Designing a nanobody against a Qingdaovirus macro domain protein

The target is a macro domain-containing protein from Qingdaovirus, and the sequence used here may represent one domain of it. Its site combines helical and loop surfaces, with acidic patches beside nonpolar and basic residues. The binder is a nanobody of 123 residues.

Target sequence: MSIRIVKGDAITALLNGDIDYLVHQTNAVGGFGSGIAGQIRKRIPQAYQAYKDNYDFWINQGYDNIPLGNISTGGNVIHLHSQLNYGRSGKRYTNYGAMANGFNYLPEVLYDMDESPEDIVIGLPYLMGCGLGGGDWNIVYELIEQCLAPNVKEVIIYQL

Starting binder: QVQLVETGGGLVQAGGSLRLSCVASGGSFRILTMGWFRQAPGKERDFVAGIRWKRGKTYYQDSVKGRFTISRDNAKNTVYLQMNSLKPEDTAVYYCKAPIVELGDDDILNDVWGRGTLVTVSS

Predicted complex (target, then binder):
Amino acid sequence: MSIRIVKGDAITALLNGDIDYLVHQTNAVGGFGSGIAGQIRKRIPQAYQAYKDNYDFWINQGYDNIPLGNISTGGNVIHLHSQLNYGRSGKRYTNYGAMANGFNYLPEVLYDMDESPEDIVIGLPYLMGCGLGGGDWNIVYELIEQCLAPNVKEVIIYQL
Amino acid sequence: QVQLVETGGGLVQAGGSLRLSCVASGGSFRILTMGWFRQAPGKERDFVAGIRWKRGKTYYQDSVKGRFTISRDNAKNTVYLQMNSLKPEDTAVYYCKAPIVELGDDDILNDVWGRGTLVTVSS
């Protein structure tokens, strides 16, 4: 397994077939409009629909939000529900524990999709969870290195 | 508009073989994966086999492993399903499906289905 950082757009890489799945952080409260999520909604409508269906499922079960650390998938996009809310206040919305739990859960999700995780190339955006989510990239990168990369063939981090 | 067209269905005796083809055409597009689903009378559509377009990785429902082989011809935008050792339980309408990237100002991913082709396996 390996991690590399490359210049490029993770969505374009997915649509070109250069990566098998795109992972990005999502909130847990039904929003899907800002950052990379907005572009995913436009270009991969089924990924947004899967997020919305998952959100609606949890609400219909009586929850106030998607339980943090959960994953949903659609259009070969993996939604990592690792922040509860969102905002522009400058505070940290990224929940590092939820991010770690999601990464550790991902191999089970891949097995359920009839994938061998050791054959899978994951793409994700540089500074995931660090913009409006307020996370520290050094911490997020360590979580990727320790909790995600050991379980898959390769992680490619896309820097625009 | 991208279309998927299946051919090669028909009536065959148990133990026999058929080869299905599915051609993608229309507009400007890129294929990410292509695959086959089937629907027996009174049942939902079930996955049969799939192939990743660029890397060639194949996937099979357990009940068809060893009997069916999926392959593709990238130049012809065509996927094939070679069906050997056919059983009456394989009787169904077989549908081709592909998530297709429609090329344009922004490339957009949509699922496309074919119309289906009937396979009947007699005892």

All structures and binding effects are computed estimates, untested by experiment. Numbering runs sequentially along each chain, without an antibody numbering scheme. Every edit is to the binder, and each design is compared with the parent sequence, meaning the best design so far.

At the outset, the binder's CDR1 loop lies against target Leu15 and Asn16. CDR2 presents positive charges to target Asp18, Asp20 and Glu115, while CDR3 reaches Leu15 and the stretch from Lys42 to Pro45.

We begin with R30Y and R55W together. Arg30 in CDR1 hydrogen bonds to target Asn16 and the Leu15 backbone, and Arg55 in CDR2 forms a salt bridge with Asp20. The predicted effect is much weaker binding. No reliable pose emerges. Aromatic rings probably cannot reproduce the polar interactions of these arginines, although we cannot divide the blame between the edits.

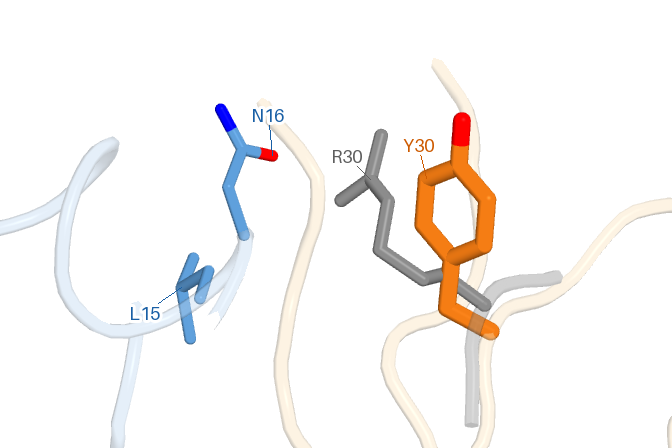
R30Y near target Leu15 and Asn16, with the old side chain in gray, the new one in orange and target residues in blue. Here and below, any dashes link polar atoms that lie close in one sampled model; only those that persist from model to model count as bonds in the text.

The next design combines K57Y and I108Y. Lys57 in CDR2 pairs with target Glu115, and Ile108 in CDR3 rests on Arg43 and Pro45. Relative to the parent sequence, the predicted association is about unchanged, so the parent stays. Tyr57 lies against target Asp119 and Tyr108 against Pro45, but binder Asp106 and Asp107 lose their links to Lys42 and Arg43. Gains and losses may be cancelling.

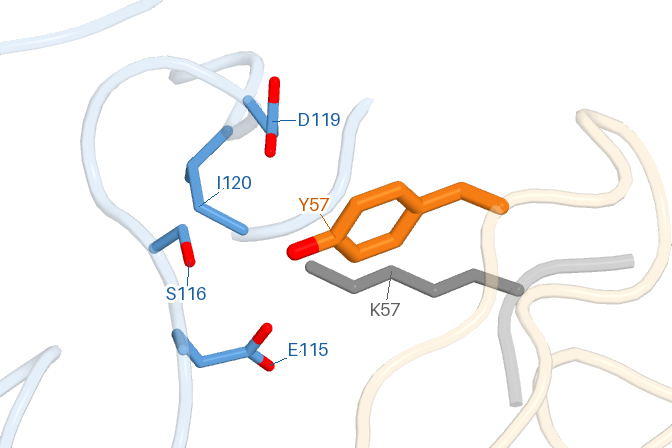
K57Y near target Glu115, Ser116, Asp119 and Ile120.

Now consider D106R with D107W, both in CDR3. Asp106 forms a salt bridge with target Lys42, and the Asp107 backbone hydrogen bonds to Arg43. This binder is predicted to be far looser than its parent. Its placement on the target is uncertain. Putting a positive charge and a bulky ring beside basic target residues is a plausible cause, but neither edit is isolated here.

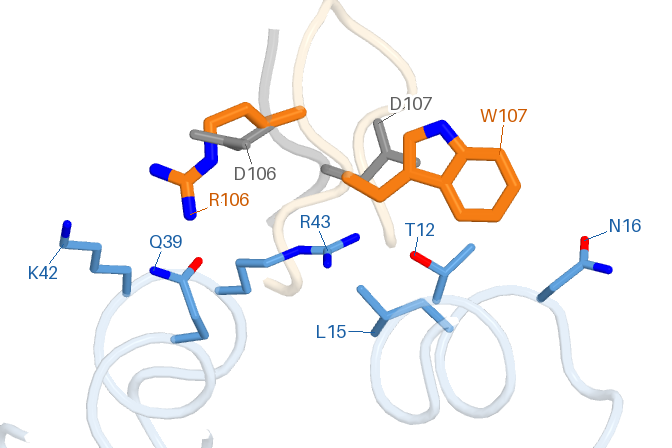
D106R and D107W near target Leu15, Lys42 and Arg43.

L109G removes a CDR3 side chain that sits against target Leu15 and Ile44, at a position whose backbone bonds to that of Arg43. If it is introduced, binding is expected to weaken. The model yields no dependable pose. Glycine can still make backbone hydrogen bonds, so the likely costs are lost nonpolar contact and a more flexible loop.

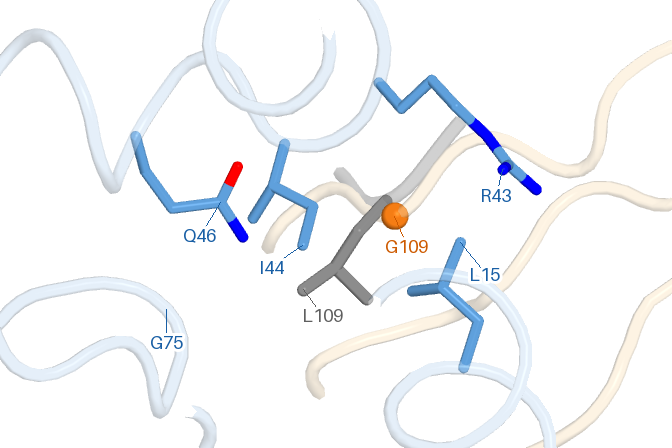
L109G near target Leu15, Arg43 and Ile44.

The following design pairs L32I in CDR1 with L109D. Both leucines contact target Leu15, and Leu109 also meets Ile44. Compared with the parent sequence, the pair is predicted to reduce affinity greatly. No convincing complex forms. A charge on this nonpolar patch would be costly, which agrees with the glycine result in suggesting a need for leucine's hydrocarbon bulk, though L32I may contribute.

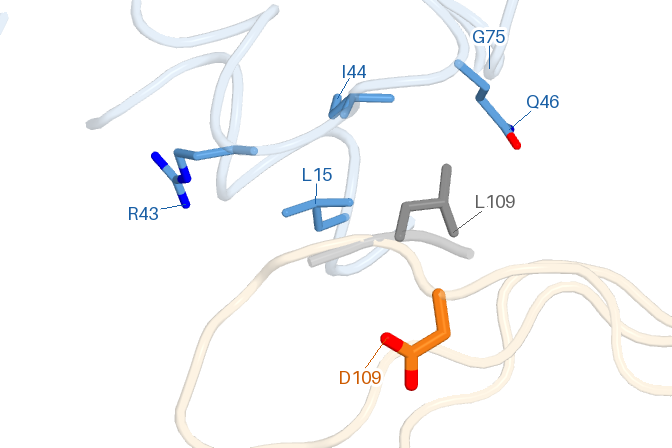
L109D near target Leu15, Arg43 and Ile44.

K57Y is now made alone, again giving up the lysine's salt bridge with target Glu115. For this variant, computed affinity increases, and it becomes the parent sequence. Tyr57 both lies against and hydrogen bonds to target Asp119. Binder Phe47 gains contact with Asp114, while binder Tyr59 loses its hydrogen bond to Glu115. A ring with a hydroxyl apparently serves this acidic patch better than a flexible charge. The result also suggests that I108Y offset this benefit in the earlier pair.

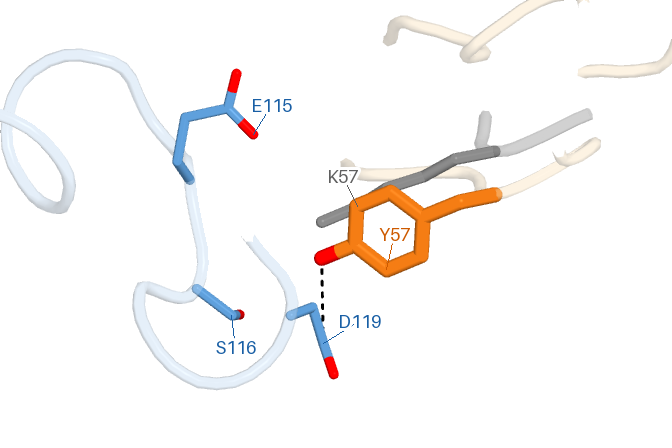
K57Y near target Glu115, Ser116 and Asp119.

L32P alters a CDR1 residue that, in this parent, only grazes the target from Leu14 to Gly17. The expected effect is weaker binding. Pro32 also makes little contact, and binder Arg30 no longer rests on Asn16. Proline restricts the backbone and lacks an amide hydrogen, so it may distort the loop.

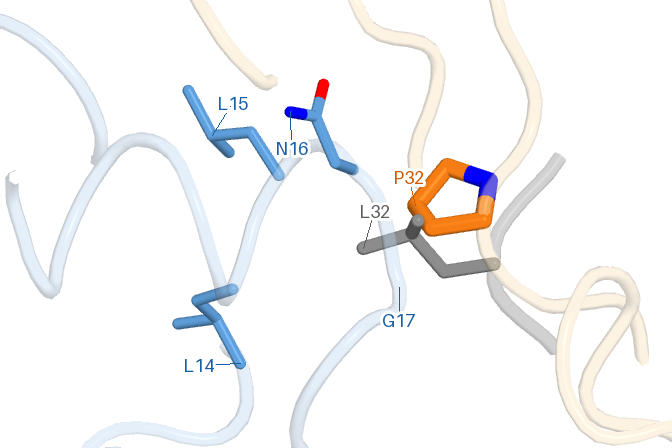
L32P near target Leu14, Leu15, Asn16 and Gly17.

D107W is next made by itself, replacing the aspartate whose backbone bonds to target Arg43. Relative to the parent sequence, it weakens the modelled association. Trp107 reaches target Leu15, but the Arg43 bond disappears, as does the bond from binder Arg30 to the Leu15 backbone. The large ring may gain its contact by crowding out established ones.

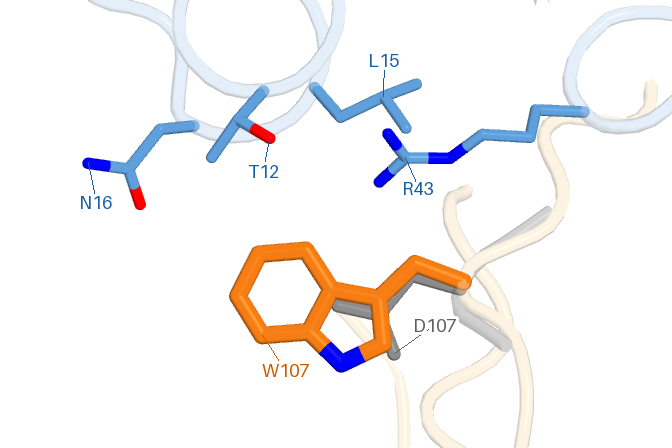
D107W near target Thr12, Leu15, Asn16 and Arg43.

I108N puts a polar amide where isoleucine covers target Arg43 and Pro45. The resulting binder is predicted to be much looser than its parent. It has no well-defined pose. Asparagine is probably a poor partner for the nonpolar ring of proline and the hydrocarbon stem of arginine.

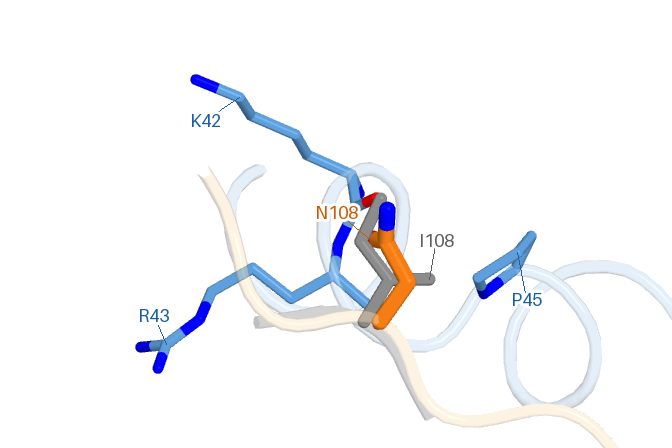
I108N near target Lys42, Arg43 and Pro45.

L32V shortens the leucine that skims target Leu14 to Gly17. With this edit, binding is expected to stay about the same, and the parent is kept. Val32 remains at the margin of the interface. Binder Arg30 loses its packing on Asn16, just as with proline, so that loss alone cannot explain the proline result. A smaller nonpolar residue seems acceptable if it leaves the backbone less constrained.

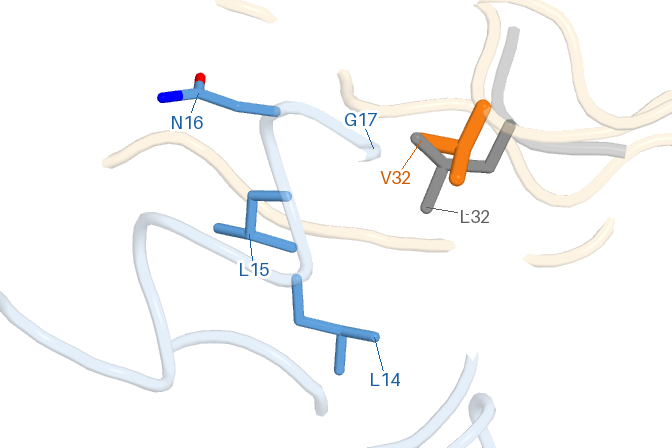
L32V near target Leu14, Leu15, Asn16 and Gly17.

I108L moves the branch point of the side chain lying on target Arg43 and Pro45. Compared with the parent sequence, it is predicted to lower affinity. Leu108 keeps Pro45, but neighboring binder residues lose contacts: Asp106 with Lys42, Asp107 with Arg43, and Leu109 with Leu15. Being nonpolar is apparently insufficient here, since side-chain shape may set how the whole loop sits.

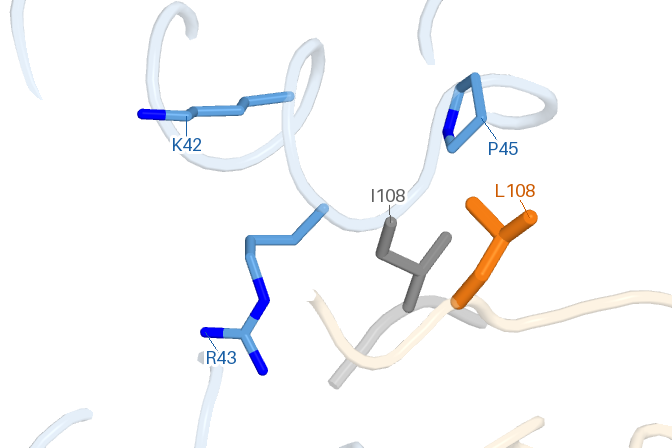
I108L near target Lys42, Arg43 and Pro45.

D107M returns to the aspartate whose backbone bonds to target Arg43. The variant's computed affinity falls below the parent's. Met107 retains that bond and adds contact with Leu15, so the contacts do not explain the decline. Both methionine and tryptophan remove a negative charge near a basic surface, which may be their shared cost.

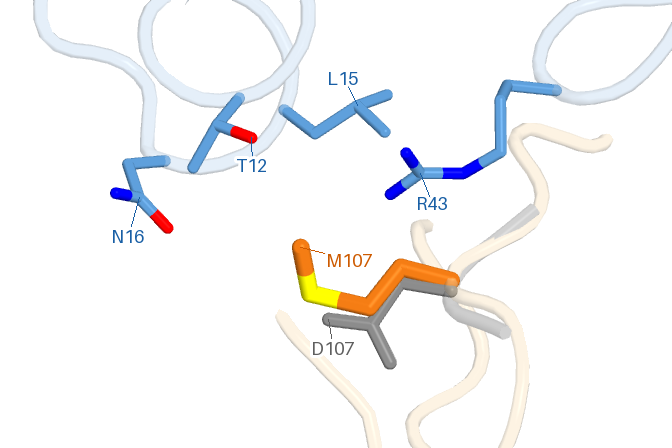
D107M near target Thr12, Leu15, Asn16 and Arg43.

P99R changes a CDR3 proline that scarcely reaches target Asn76. The predicted effect is stronger binding, and this design becomes the parent sequence. Arg99 hydrogen bonds to target Gln46 and Asn76 and lies along Gly75 and Asn76, while binder Leu109 gains contact with Gln46. A long side chain with several hydrogen bond donors seems to engage polar surface that proline leaves unused.

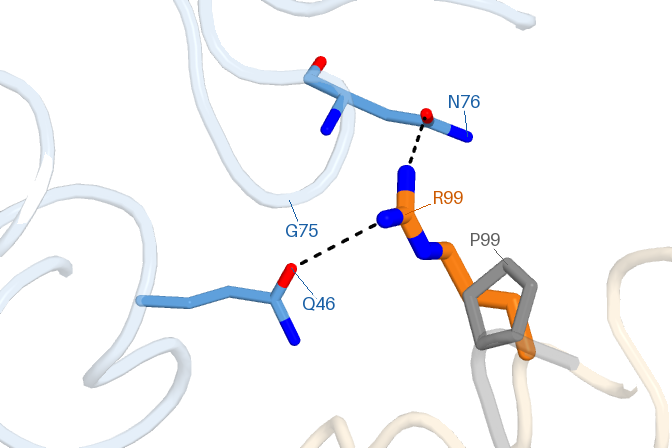
P99R near target Gln46, Gly75 and Asn76.

The next design joins D106T with I108Y. Asp106 pairs with target Lys42, and Ile108 rests on Arg43 and Pro45. Relative to the parent sequence, the pair strengthens the predicted association, and both edits are carried forward. The binder shifts, placing Thr106 on target Pro45 and Tyr108 on Gln46. In CDR2, Lys54 and Arg55 settle against Asp18, and Arg55 bonds to the Gly17 backbone, while CDR1 gives up some contact with Leu15 and Asn16. Threonine may free the tyrosine by taking over Pro45, but Arg99 is also new since I108Y was first tried, so neither edit can take the credit alone.

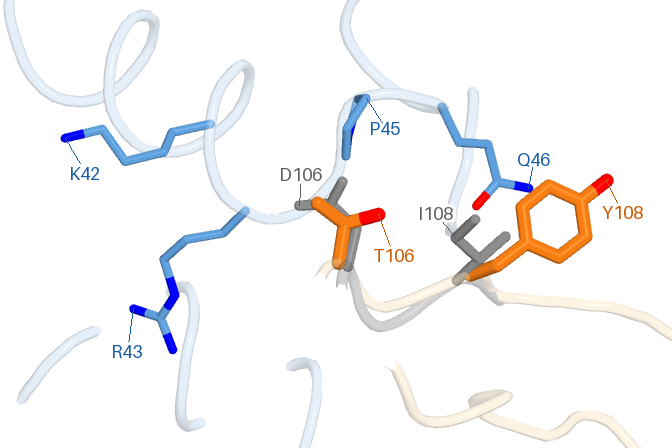
D106T and I108Y near target Lys42, Arg43, Pro45 and Gln46, with the old binder laid onto the new pose.

L32D introduces a charge where leucine lightly brushes target Leu14 to Gly17 and Asn76. This binder is expected to be far looser than its parent. No trustworthy pose is found. Even with little direct contact, the position may be too sheltered for a carboxylate, or too near the target's acidic loop.

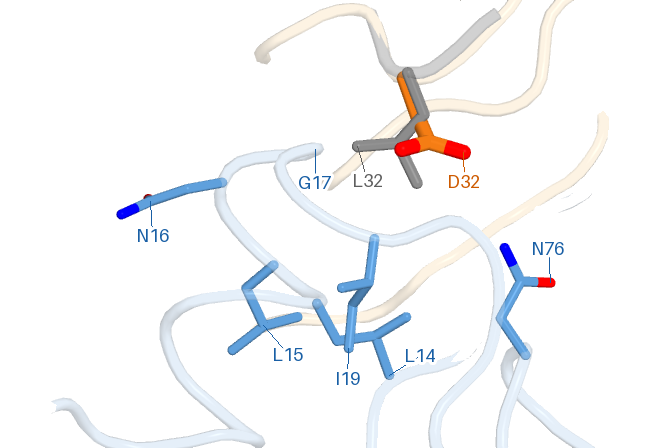
L32D near target Leu14 to Gly17, Ile19 and Asn76.

R55K exchanges one positive residue for another. Arg55 now bonds to the backbones of target Gly17 and Asp18, lies against Asp18 and Ile19, and forms a salt bridge with Asp20. If lysine is introduced, binding is predicted to weaken sharply. Lys55 holds no stable contact, and binder Arg30, Lys54 and Asp107 each lose packing. Charge alone seems inadequate, probably because arginine's flat guanidinium group can bond to several partners at once.

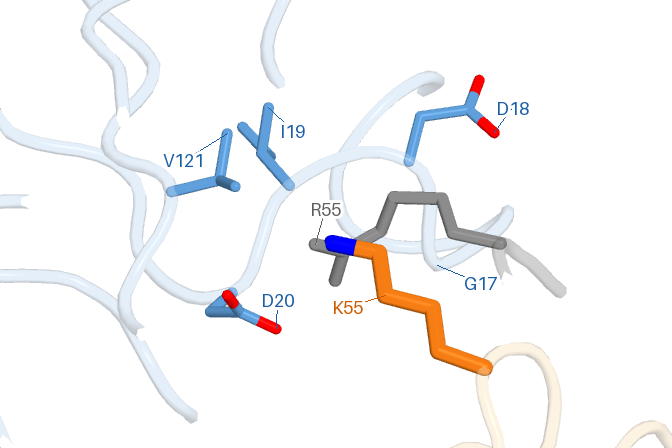
R55K near target Gly17, Asp18, Ile19 and Asp20.

R55Q and D107N come together. Arg55 engages target Gly17 through Asp20, while Asp107 touches Leu15 and shares a backbone bond with Arg43. Compared with the parent sequence, the pair is predicted to cut affinity greatly. Gln55 keeps only the Gly17 backbone bond, and binder Arg52 loses its salt bridge with Glu115. Asn107 preserves the aspartate's contacts and adds a bond to the Arg43 backbone. Given the lysine result, losing Arg55 is the likelier cause, though removing the charge at 107 could also matter.

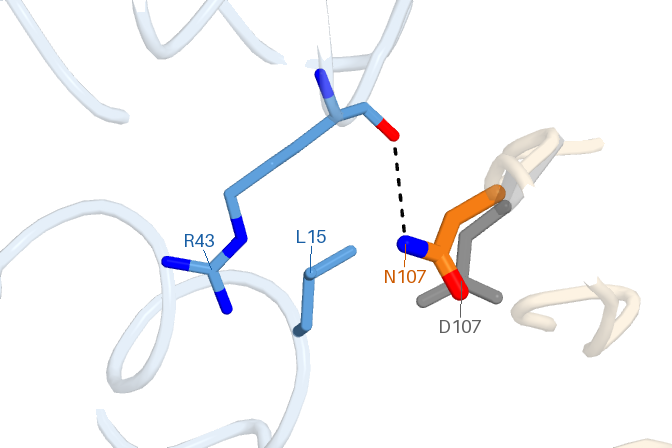
D107N near target Leu15 and Arg43.

T106W enlarges the threonine that sits on target Pro45. For this variant, modelled affinity decreases. Trp106 covers both Lys42 and Pro45, but binder Arg30, Lys54 and Arg55 lose packing on Asn16, Gly17 and Ile19, respectively. Extra bulk at one edge may tilt the binder away from the other.

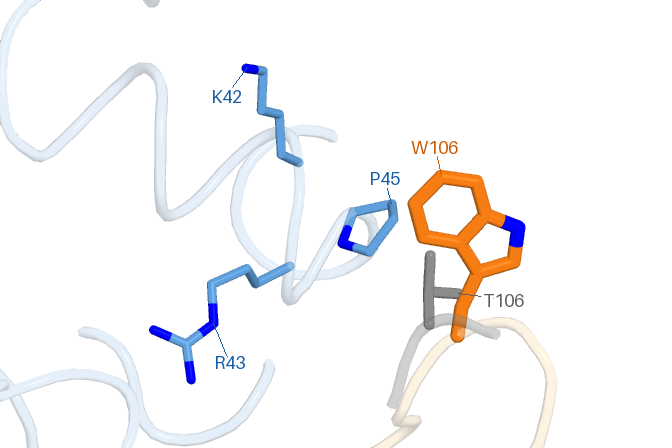
T106W near target Lys42, Arg43 and Pro45.

The best design overall carries K57Y, P99R, D106T and I108Y. It is predicted to bind far more strongly than the starting binder, and its interface is modelled with confidence.

Final binder: QVQLVETGGGLVQAGGSLRLSCVASGGSFRILTMGWFRQAPGKERDFVAGIRWKRGYTYYQDSVKGRFTISRDNAKNTVYLQMNSLKPEDTAVYYCKARIVELGDTDYLNDVWGRGTLVTVSS

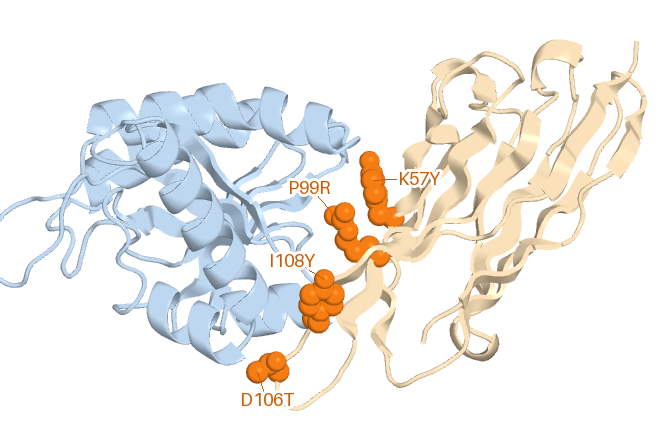
The whole final complex, with the target in pale blue, the binder in pale orange and side chains that differ from the start as orange spheres.

What, then, does this target want? The predictions favor a positively charged CDR2, with Arg52, Lys54 and especially Arg55 facing target Asp18, Asp20 and Glu115. They favor tyrosine at binder position 57 against target Asp119, and arginine at 99, which in the final model reaches target Tyr21, Asn76 and Glu115. Binder Arg30 and Val101 maintain contact with target Leu15, although neither is tested alone.

Along the rest of CDR3, the predictions favor compact Thr106 on target Pro45 together with Tyr108 on Gln46, Asp107 beside Leu15 and Arg43, and Leu109, which ends up against Gly75 and Asn76. Binder position 32 accepts leucine or valine. The predictions disfavor proline or aspartate at 32, lysine at 55, tryptophan at 106, large nonpolar residues at 107, asparagine or leucine at 108, and glycine or probably aspartate at 109.